# Side-chain mutations in a nanobody designed against a ribonuclease P protein

Target, the ribonuclease P protein component from the Parcubacteria group: MLSRQNRIGRKLFLAVLKKGKNFSSENIYIKIADRGKLNGGEALPSPGFAFVVSAKVAKKATERNKLKRQARAITKNVLKSVGRDVYALVFFKPSIKGKKYGEIKVELENLYKKAKII

Starting nanobody: QVQLVESGGGLVQAGGSLRLACIASGRIDDSYIMAWFRQAPGKEREFVAAIIEIVDRTYYGESVKGRFTISRDNAKNTVYLQMNRLKPEDTAVYFCAAVHILHFTSFDSSAYAFWGQGTQVTVSS

Backbone model:
């Protein structure tokens, strides 16, 4: 699981949402911003991630939280390979519903590669 | 099609309170950023507040922070603006607006795709 230090706070979330570059795959969409472009004196550890799951993806909070935990675990496993100071917002499309951990892992890791953060 | 209908405006004395409601119809869900804007006579629309429901985040314009509260009732597909300690400077037409989170670029009014017709709020001295 990603530590609290790798979580994106309120103002940083908005800045990435506003200025981030978009990358997408079949079931996942990400917005990525370089740390330096958002502020020059960033105190928070980099990289930082937020995982966003709409009720359209899963009506039950427990199911949404399970997907977030899976995404955090996948991301932690590649954290050492992150070669950029970035903040990323990771959104799951409704089409992710029913996908298994292994499928989510492959897709998310490939999207991170497409965005050149790993 | 998406429609936004505001209600709850009216005349109130300075120091009083009002609660505005914006009822959304169509396919607006928790993936939309919902916002309130206001426009005083002769001025540009000003950002008041926004809610990003799926991450439980709220944002406020500096002039209303601490006095206004935005909230959402998903069961009624309704966004509220609780306005406390109202000042004459809060007098304006208040508009509800919406944009899908994936299309959001700023809190500028130009970034919002859907708009209500507005409700008048008048705060007397």
């Amino acid at each position: 699981m990603l530590s609290r230090q790798n979580r994106i706070g309120r103002k940083l979330f908005l800045a990435v949402l506003k200025k981030g570059k978009n990358f997408s795959s079949e079931n996942i969409y990400i917005k990525i911003a370089d740390r330096g472009k958002l502020n020059g004196g960033e105190a928070l550890p980099s990289p930082g991630f937020a995982f966003v799951v709409s009720a359209k993806v899963a009506k039950k909070a427990t199911e949404r939280n399970k997907l977030k935990r899976q995404a955090r675990a996948i991301t932690k496993n590649v954290l050492k390979s992150v070669g950029r100071d970035v903040y990323a917002l990771v959104f799951f499309k409704p089409s992710i519903k029913g996908k298994k951990y292994g499928e989510i892992k492959v897709e998310l890791e490939n999207l991170y590669k497409k965005a050149k953060i790993i | 099609q998406v429609q936004l209908v505001e209600s709850g405006g009216g005349l109130v004395q300075a120091g009083g309170s009002l609660r505005l409601a914006c009822i959304a119809s169509g396919r607006i869900d928790d993936s939309y950023i919902m916002a309130w804007f206001r426009q005083a006579p002769g001025k540009e629309r000003e950002f008041v507040a926004a809610i990003i429901e799926i991450v439980d985040r709220t944002y406020y314009g500096e002039s209303v922070k601490g006095r206004f509260t935005i909230s959402r009732d998903n069961a009624k597909n309704t966004v509220y603006l609780q306005m406390n300690r109202l000042k004459p400077e809060d007098t304006a037409v208040y508009f509800c607006a919406a944009v899908h989170i994936l299309h959001f670029t700023s809190f500028d009014s130009s970034a919002y795709a859907f708009w209500g017709q507005g409700t008048q709020v008048t705060v007397s001295s």

The site combined a helical face of the target (Arg10, Phe13, Leu14, Leu17, Lys18), strand residues including Tyr29, Val52 and Phe91, and loop residues including Gly9 and Val53 to Lys56. The binder's CDR1 met that last loop, while CDR2 and CDR3 shared the helix and strands. Residues are numbered sequentially along each chain, not by an antibody scheme. All structures and binding effects were computed rather than measured, and may be mistaken.

## 1. Ile52 to Met

Binder Ile52, in CDR2, only grazed target Phe13 and Leu17. In this binder, Met was predicted to boost binding, and it was carried forward. Met52 packed against Leu17, while binder Arg57 gained contact with Phe13 and a hydrogen bond to the backbone of target Arg10. The unbranched side chain may have helped CDR2 settle against the helix.

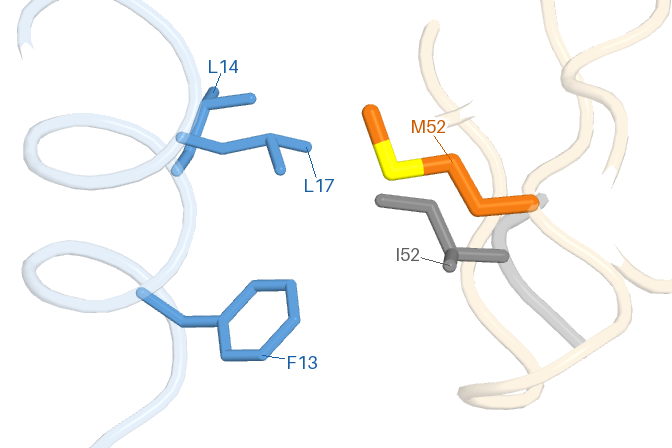
Ile52 to Met beside target Phe13, Leu14 and Leu17, with the old side chain in gray, the new in orange and target residues in blue. In every panel, a dashed line is a polar contact in that particular model; only those that persist from model to model count as bonds in the text.

## 2. Phe107 to Tyr

Binder Phe107, in CDR3, lay against target Leu14 and Lys18. Swapping in Tyr gave a weaker predicted binder than the best design so far, and Phe was retained. Tyr107 still touched Leu14 but no longer Lys18. The added hydroxyl found no hydrogen-bond partner on the target and may have displaced the ring.

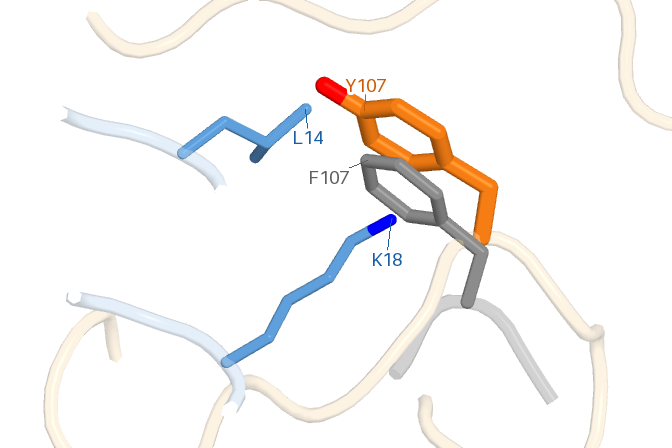
Phe107 to Tyr, with target Leu14 and Lys18.

## 3. Arg57 to Phe and Leu102 to Gln

Binder Arg57 packed against target Arg10 and Phe13 and hydrogen-bonded to the Arg10 backbone, placing like charges close together. Binder Leu102 touched target Tyr29 and Phe91. With both mutations made, binding was expected to be better, and both were kept.

Phe57 preserved the packing without the charge, whereas Gln102 touched only Tyr29. Binder Tyr59 and Ile101 also came to rest on Arg10 and Phe13, respectively. Relief of repulsion was a plausible cause, although neither mutation was tested alone.

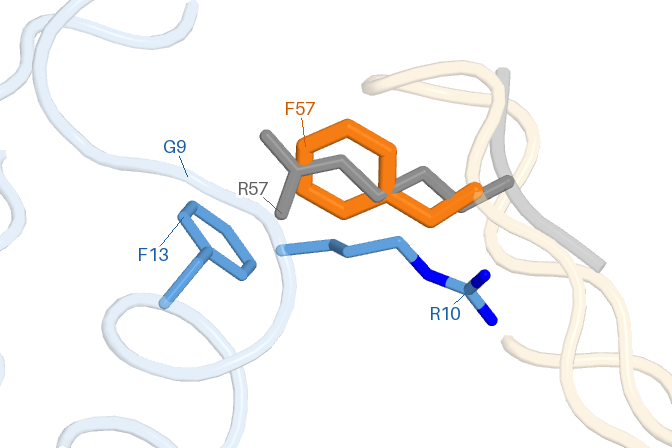
Arg57 to Phe, with target Gly9, Arg10 and Phe13.

## 4. Glu53 to Gln and Tyr112 to Phe

Neither binder Glu53, in CDR2, nor Tyr112, in CDR3, touched the target consistently. The computed effect of the pair was to boost binding, and both were carried forward. The new residues made no steady contact either. Binder Phe57 reached target Gly9, and a hydrogen bond to the target Arg10 backbone was lost by binder Thr58 and gained by Tyr59. Any benefit was presumably indirect, perhaps through loop shape, and could not be assigned to either mutation.

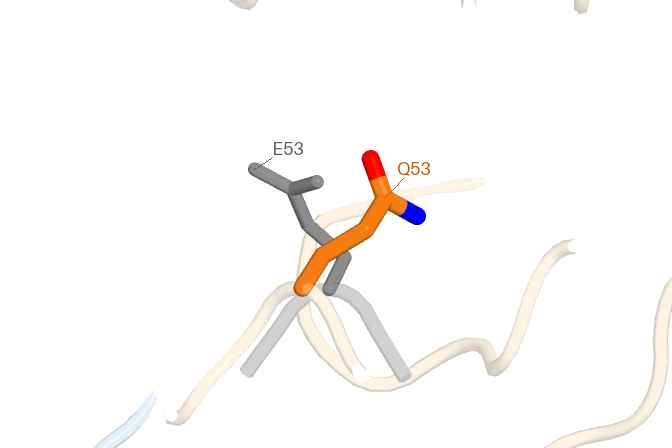
Glu53 to Gln, with no target residue near enough to be drawn.

## 5. Tyr59 to Met

Binder Tyr59, in CDR2, packed against target Arg10 and Leu14 and hydrogen-bonded to the Arg10 backbone. The Met mutant was predicted to bind less avidly than the best design so far and was set aside. Met59 held only Leu14. Despite some new contacts elsewhere, binder Met52 and Ile101 left target Phe13, and binder Phe57 left target Gly9. A flexible chain probably replaced the broad, flat ring poorly.

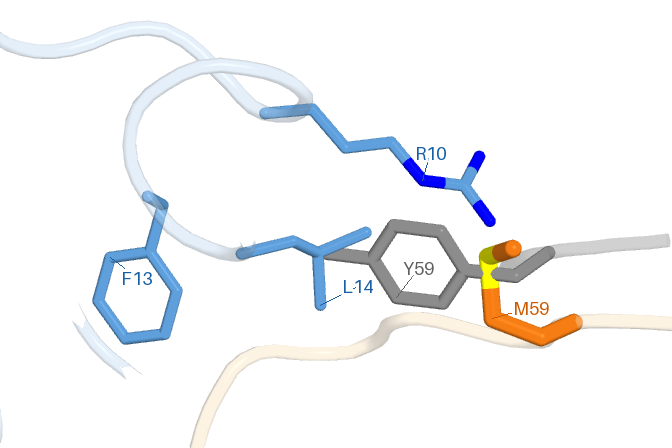
Tyr59 to Met, with target Arg10, Phe13 and Leu14.

## 6. Met52 to Thr

Binder Met52 rested on target Phe13 and Leu17. With Thr in its place, the modelled grip neither tightened nor loosened, and Met stayed. Thr52 touched only Phe13, while the backbone of binder Phe104 gained a hydrogen bond to target Lys31. Reaching Leu17 from this position thus appeared dispensable in this design.

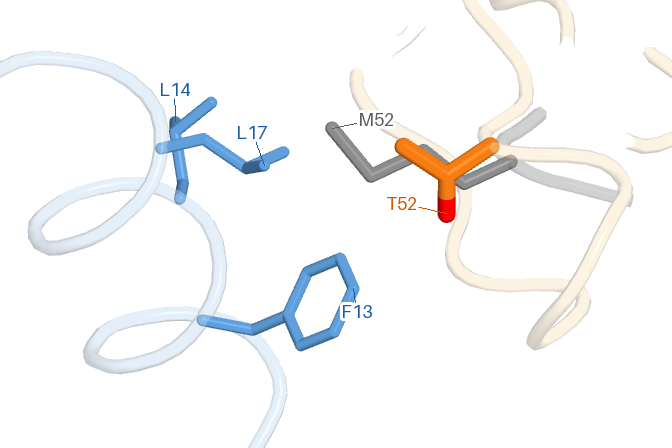
Met52 to Thr, with target Phe13, Leu14 and Leu17.

## 7. Met52 to Thr and His103 to Phe

The replacement of binder Met52, which touched target Phe13 and Leu17, was paired with a mutation of CDR3 His103, which had no steady contact. In this binder, the pair did not appreciably alter predicted binding and was not adopted. Thr52 behaved as before, and Phe103 found no lasting partner, so its hydrophobic ring apparently added nothing.

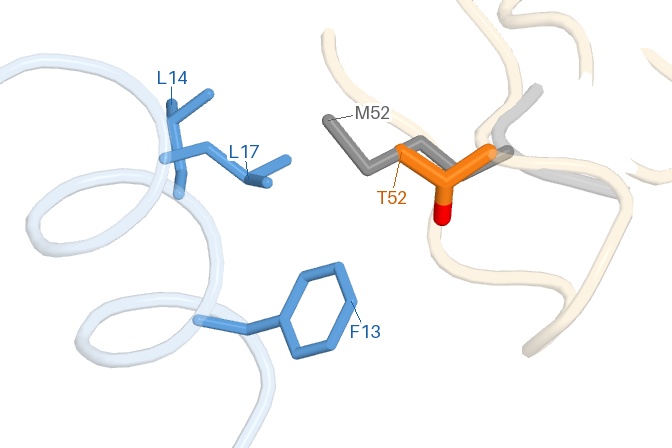
Met52 to Thr in the double mutant, with target Phe13, Leu14 and Leu17.

## 8. Ser31 to Ala and Tyr59 to Arg

Binder Ser31, in CDR1, by now only brushed target Ser54, while binder Tyr59 engaged target Arg10 and Leu14. Swapping in Ala and Arg produced a much weaker predicted binder, and both were discarded.

Ala31 still brushed Ser54, but Arg59 lost the tyrosine's contacts and sat near the like charge of target Lys18. The interface rearranged, and among the losses was the hydrogen bond from binder Asp30 to Ser54. Exchanging a ring for a positive charge on this basic helix seemed the likelier cause, though a contribution from Ala31 could not be excluded.

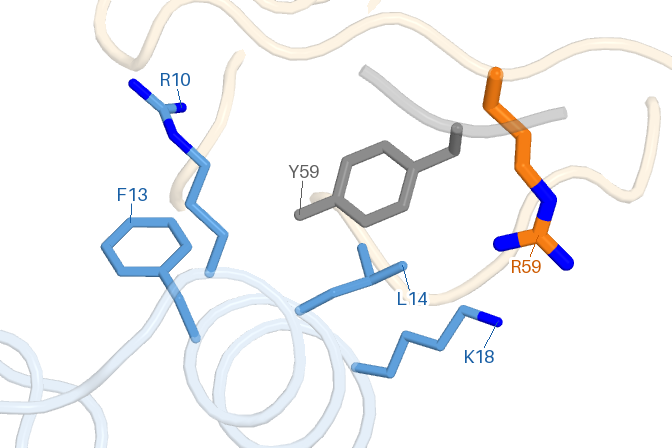
Tyr59 to Arg, with target Arg10, Phe13, Leu14 and Lys18.

## 9. Tyr32 to His

Binder Tyr32, in CDR1, had no steady contact with the target. With His there, binding was predicted to be comparable, and Tyr remained. His32 was equally uninvolved, which probably explained the tolerance.

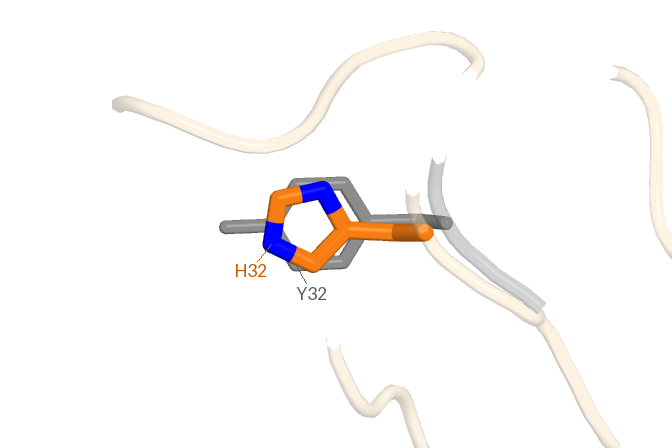
Tyr32 to His, with no target residue close enough to appear.

## 10. Asp29 to Leu and Thr105 to Ser

Binder Asp29, in CDR1, packed against target Lys56 and formed a salt bridge with it. Binder Thr105, in CDR3, grazed target Lys18. The predicted effect of the two mutations was to reduce binding sharply, and neither was kept.

Ser105 grazed Lys18 much as Thr had, but Leu29 made no steady contact. Other losses included the hydrogen bond between binder Asp30 and target Ser54. Removing the acidic partner of Lys56 may have unseated CDR1, although that mutation was not isolated.

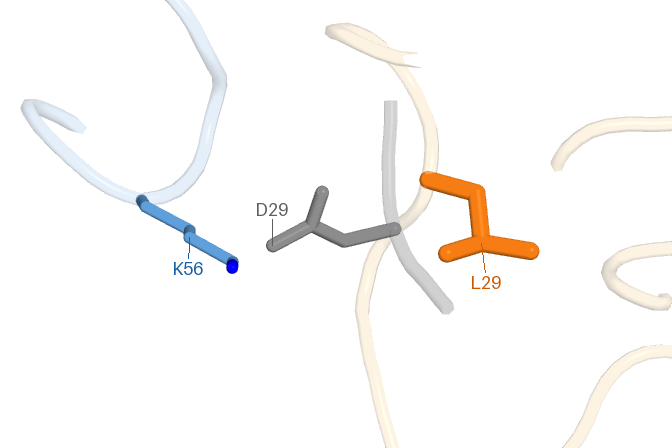
Asp29 to Leu, with target Lys56.

## 11. Ile101 to Leu

Binder Ile101, in CDR3, sat against target Phe13, Leu17 and Phe91. The Leu mutant was expected to bind far less avidly than the best design so far and was dropped. Leu101 kept Leu17 and Phe91, but both it and binder Met52 lost Phe13, and binder Asp29 parted from target Lys56. Because Ile and Leu differ only in branching, this hydrophobic patch seemed to select for shape, with a poor fit disturbing even CDR1.

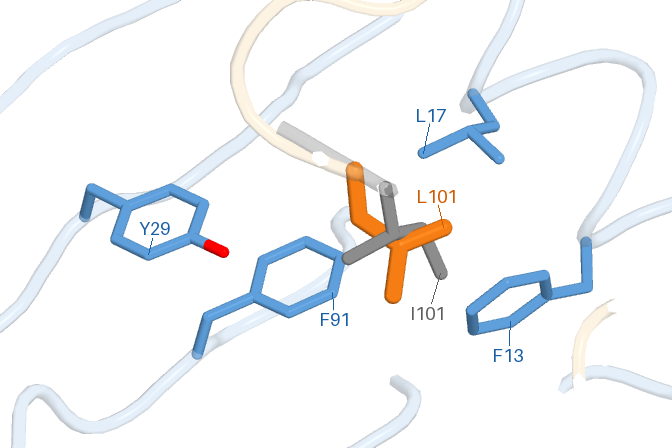
Ile101 to Leu, with target Phe13, Leu17, Tyr29 and Phe91.

## 12. Tyr59 to Phe

Binder Tyr59 lay on target Arg10 and Leu14, hydrogen-bonded to the Arg10 backbone. The computed grip of the Phe mutant was about the same, and Tyr was left in place. Phe59 lost the hydrogen bond but preserved the packing on both residues. Together with the Met and Arg mutants, this suggested that the ring mattered more than its hydroxyl.

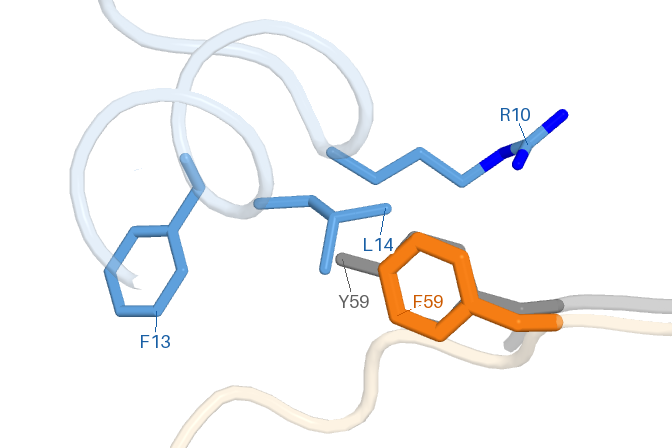
Tyr59 to Phe, with target Arg10, Phe13 and Leu14.

## 13. Thr105 to Asn and Asp108 to Arg

In the binder's CDR3, Thr105 skimmed target Lys18 and Asp108 had no steady contact. These mutations were predicted to leave binding essentially unaltered and were not retained. Asn105 also skimmed Lys18, and Arg108 remained free of the target. The charge reversal was probably tolerated because it lay outside the interface.

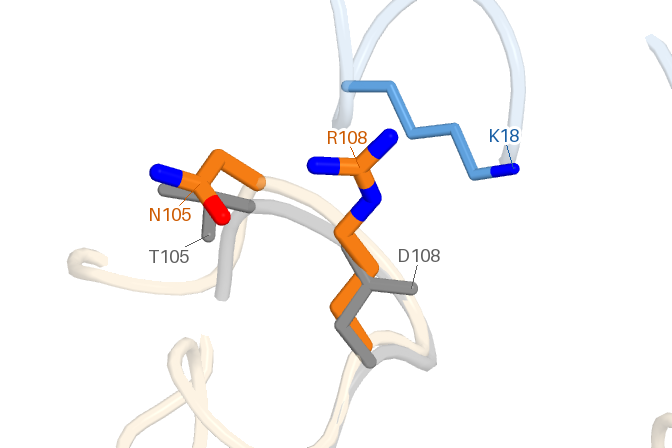
Thr105 to Asn and Asp108 to Arg, with target Lys18.

## 14. Met52 to Thr and Asp108 to Arg

Binder Met52 contacted target Phe13 and Leu17, whereas binder Asp108 had no steady target partner. Swapping in Thr and Arg gave predicted binding much like that of the best design so far, which stood. Thr52 again touched only Phe13, and Arg108 made no lasting contact. This time the hydrogen bond to target Lys31 was not gained, so it seemed unnecessary for tolerating Thr.

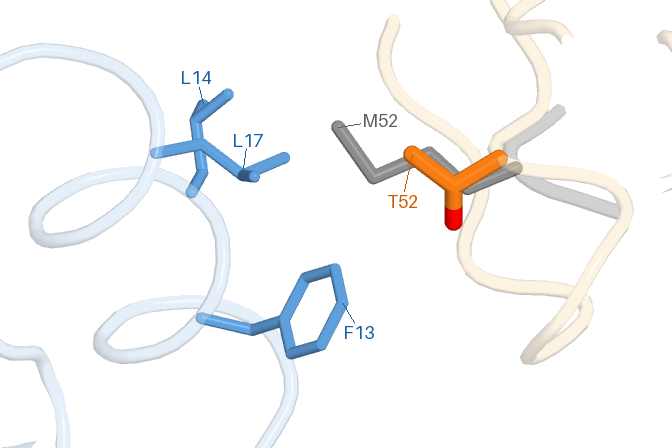
Met52 to Thr in this mutant, with target Phe13, Leu14 and Leu17.

## 15. Asp29 to Glu and Tyr59 to Phe

Binder Asp29 formed a salt bridge with target Lys56, and binder Tyr59 engaged target Arg10 and Leu14. With both replaced, binding was expected to be comparable, and the pair was not adopted. Phe59 again kept the packing without the hydrogen bond. Glu29 lost the salt bridge but, unlike Leu, stayed against Lys56. An acidic residue touching the lysine may therefore have sufficed.

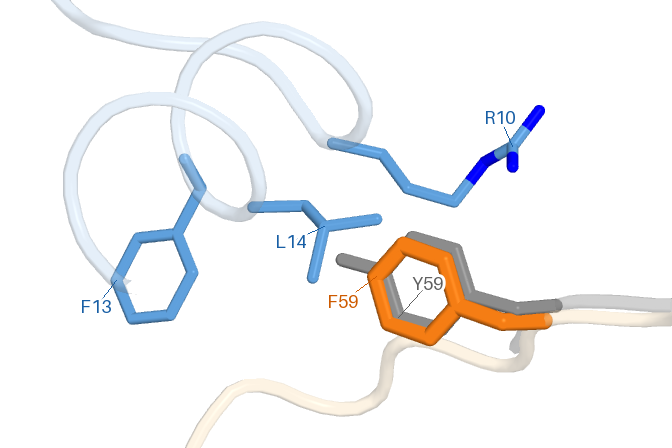
Tyr59 to Phe in the double mutant, with target Arg10, Phe13 and Leu14.

## 16. Ile54 to Val and Phe57 to Trp

In the binder's CDR2, Ile54 packed against target Val52, Val53 and Ser54, and Phe57 against target Gly9, Arg10 and Phe13. The modelled effect of the pair was to reduce binding, and both were discarded.

Trp57 kept the same partners, but the shorter Val54 no longer reached Val53. Binder Val55 lost target Val52 and binder Asp29 lost its packing on target Lys56, although binder Thr58 regained its backbone hydrogen bond. Either reduced packing at position 54 or the bulkier ring at 57 could have been responsible.

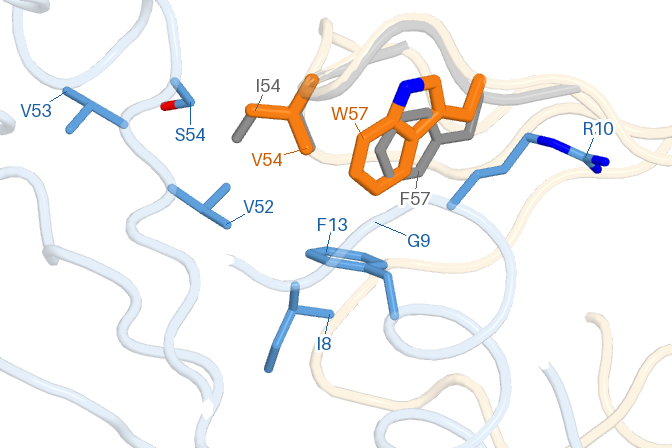
Ile54 to Val and Phe57 to Trp, with target residues including Gly9, Arg10, Phe13, Val52, Val53 and Ser54.

## 17. Thr58 to Ser

Binder Thr58, in CDR2, made only glancing contact with target Arg10. The Ser mutant was predicted to bind about as well as the best design so far, and Thr was kept. The Ser58 backbone hydrogen-bonded to Arg10, but this bond had come and gone in other mutants and appeared to carry little weight.

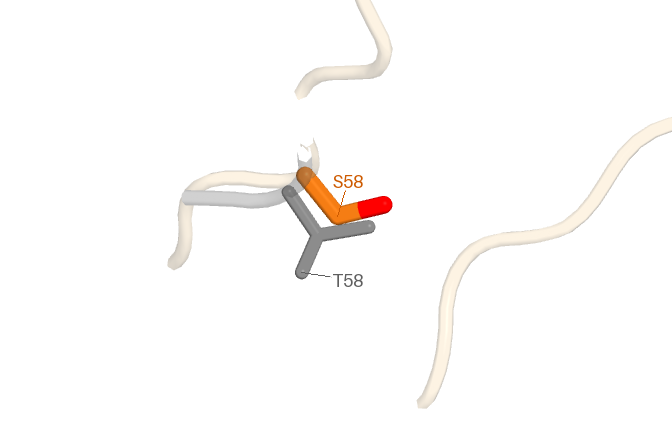
Thr58 to Ser, with no target residue within drawing range.

## The resulting design and the target's preferences

The best design overall was mutant 4: QVQLVESGGGLVQAGGSLRLACIASGRIDDSYIMAWFRQAPGKEREFVAAIMQIVDFTYYGESVKGRFTISRDNAKNTVYLQMNRLKPEDTAVYFCAAVHIQHFTSFDSSAFAFWGQGTQVTVSS

It carried Ile52 to Met, Glu53 to Gln, Arg57 to Phe, Leu102 to Gln and Tyr112 to Phe. It was predicted to bind far better than the starting nanobody, with moderate confidence in the modelled interface.

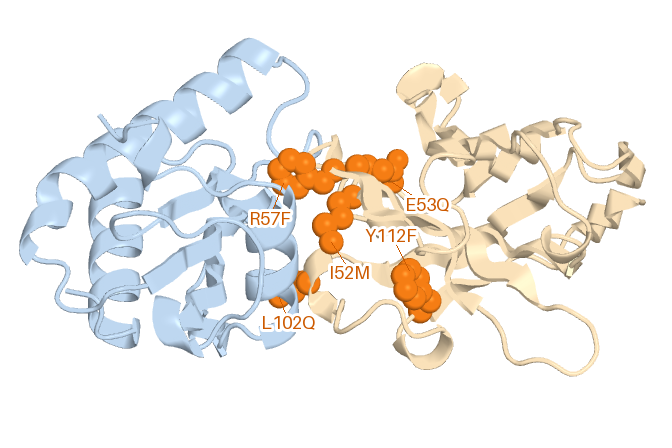
The final complex, with the target in pale blue, the binder in pale orange and side chains that differ from the start as orange spheres.

The predictions favored closely fitted hydrophobic side chains over the target's helix and strands. Binder position 101 needed Ile rather than Leu against target Phe13, Leu17 and Phe91. Binder position 59 favored an aromatic ring, Tyr or Phe, across target Arg10 and Leu14, and position 107 favored Phe over Tyr beside Leu14. Binder position 52 accepted Met or Thr against target Phe13. Evidence from paired mutations, which was less direct, supported binder Phe57 beside target Arg10, binder Ile54 against target Val52 to Ser54, and Asp or Glu at binder position 29 facing target Lys56. Binder Asp30, Val55 and Phe104 also formed part of the interface but were not varied.

The predictions argued against positive charges close to target Arg10 or Lys18, losing the ring at binder position 59, and a hydrophobic replacement for the acid at position 29. Even conservative changes could be costly in well-packed positions, whereas the substitutions tried at peripheral binder positions 32, 58, 103 and 108 made little predicted difference.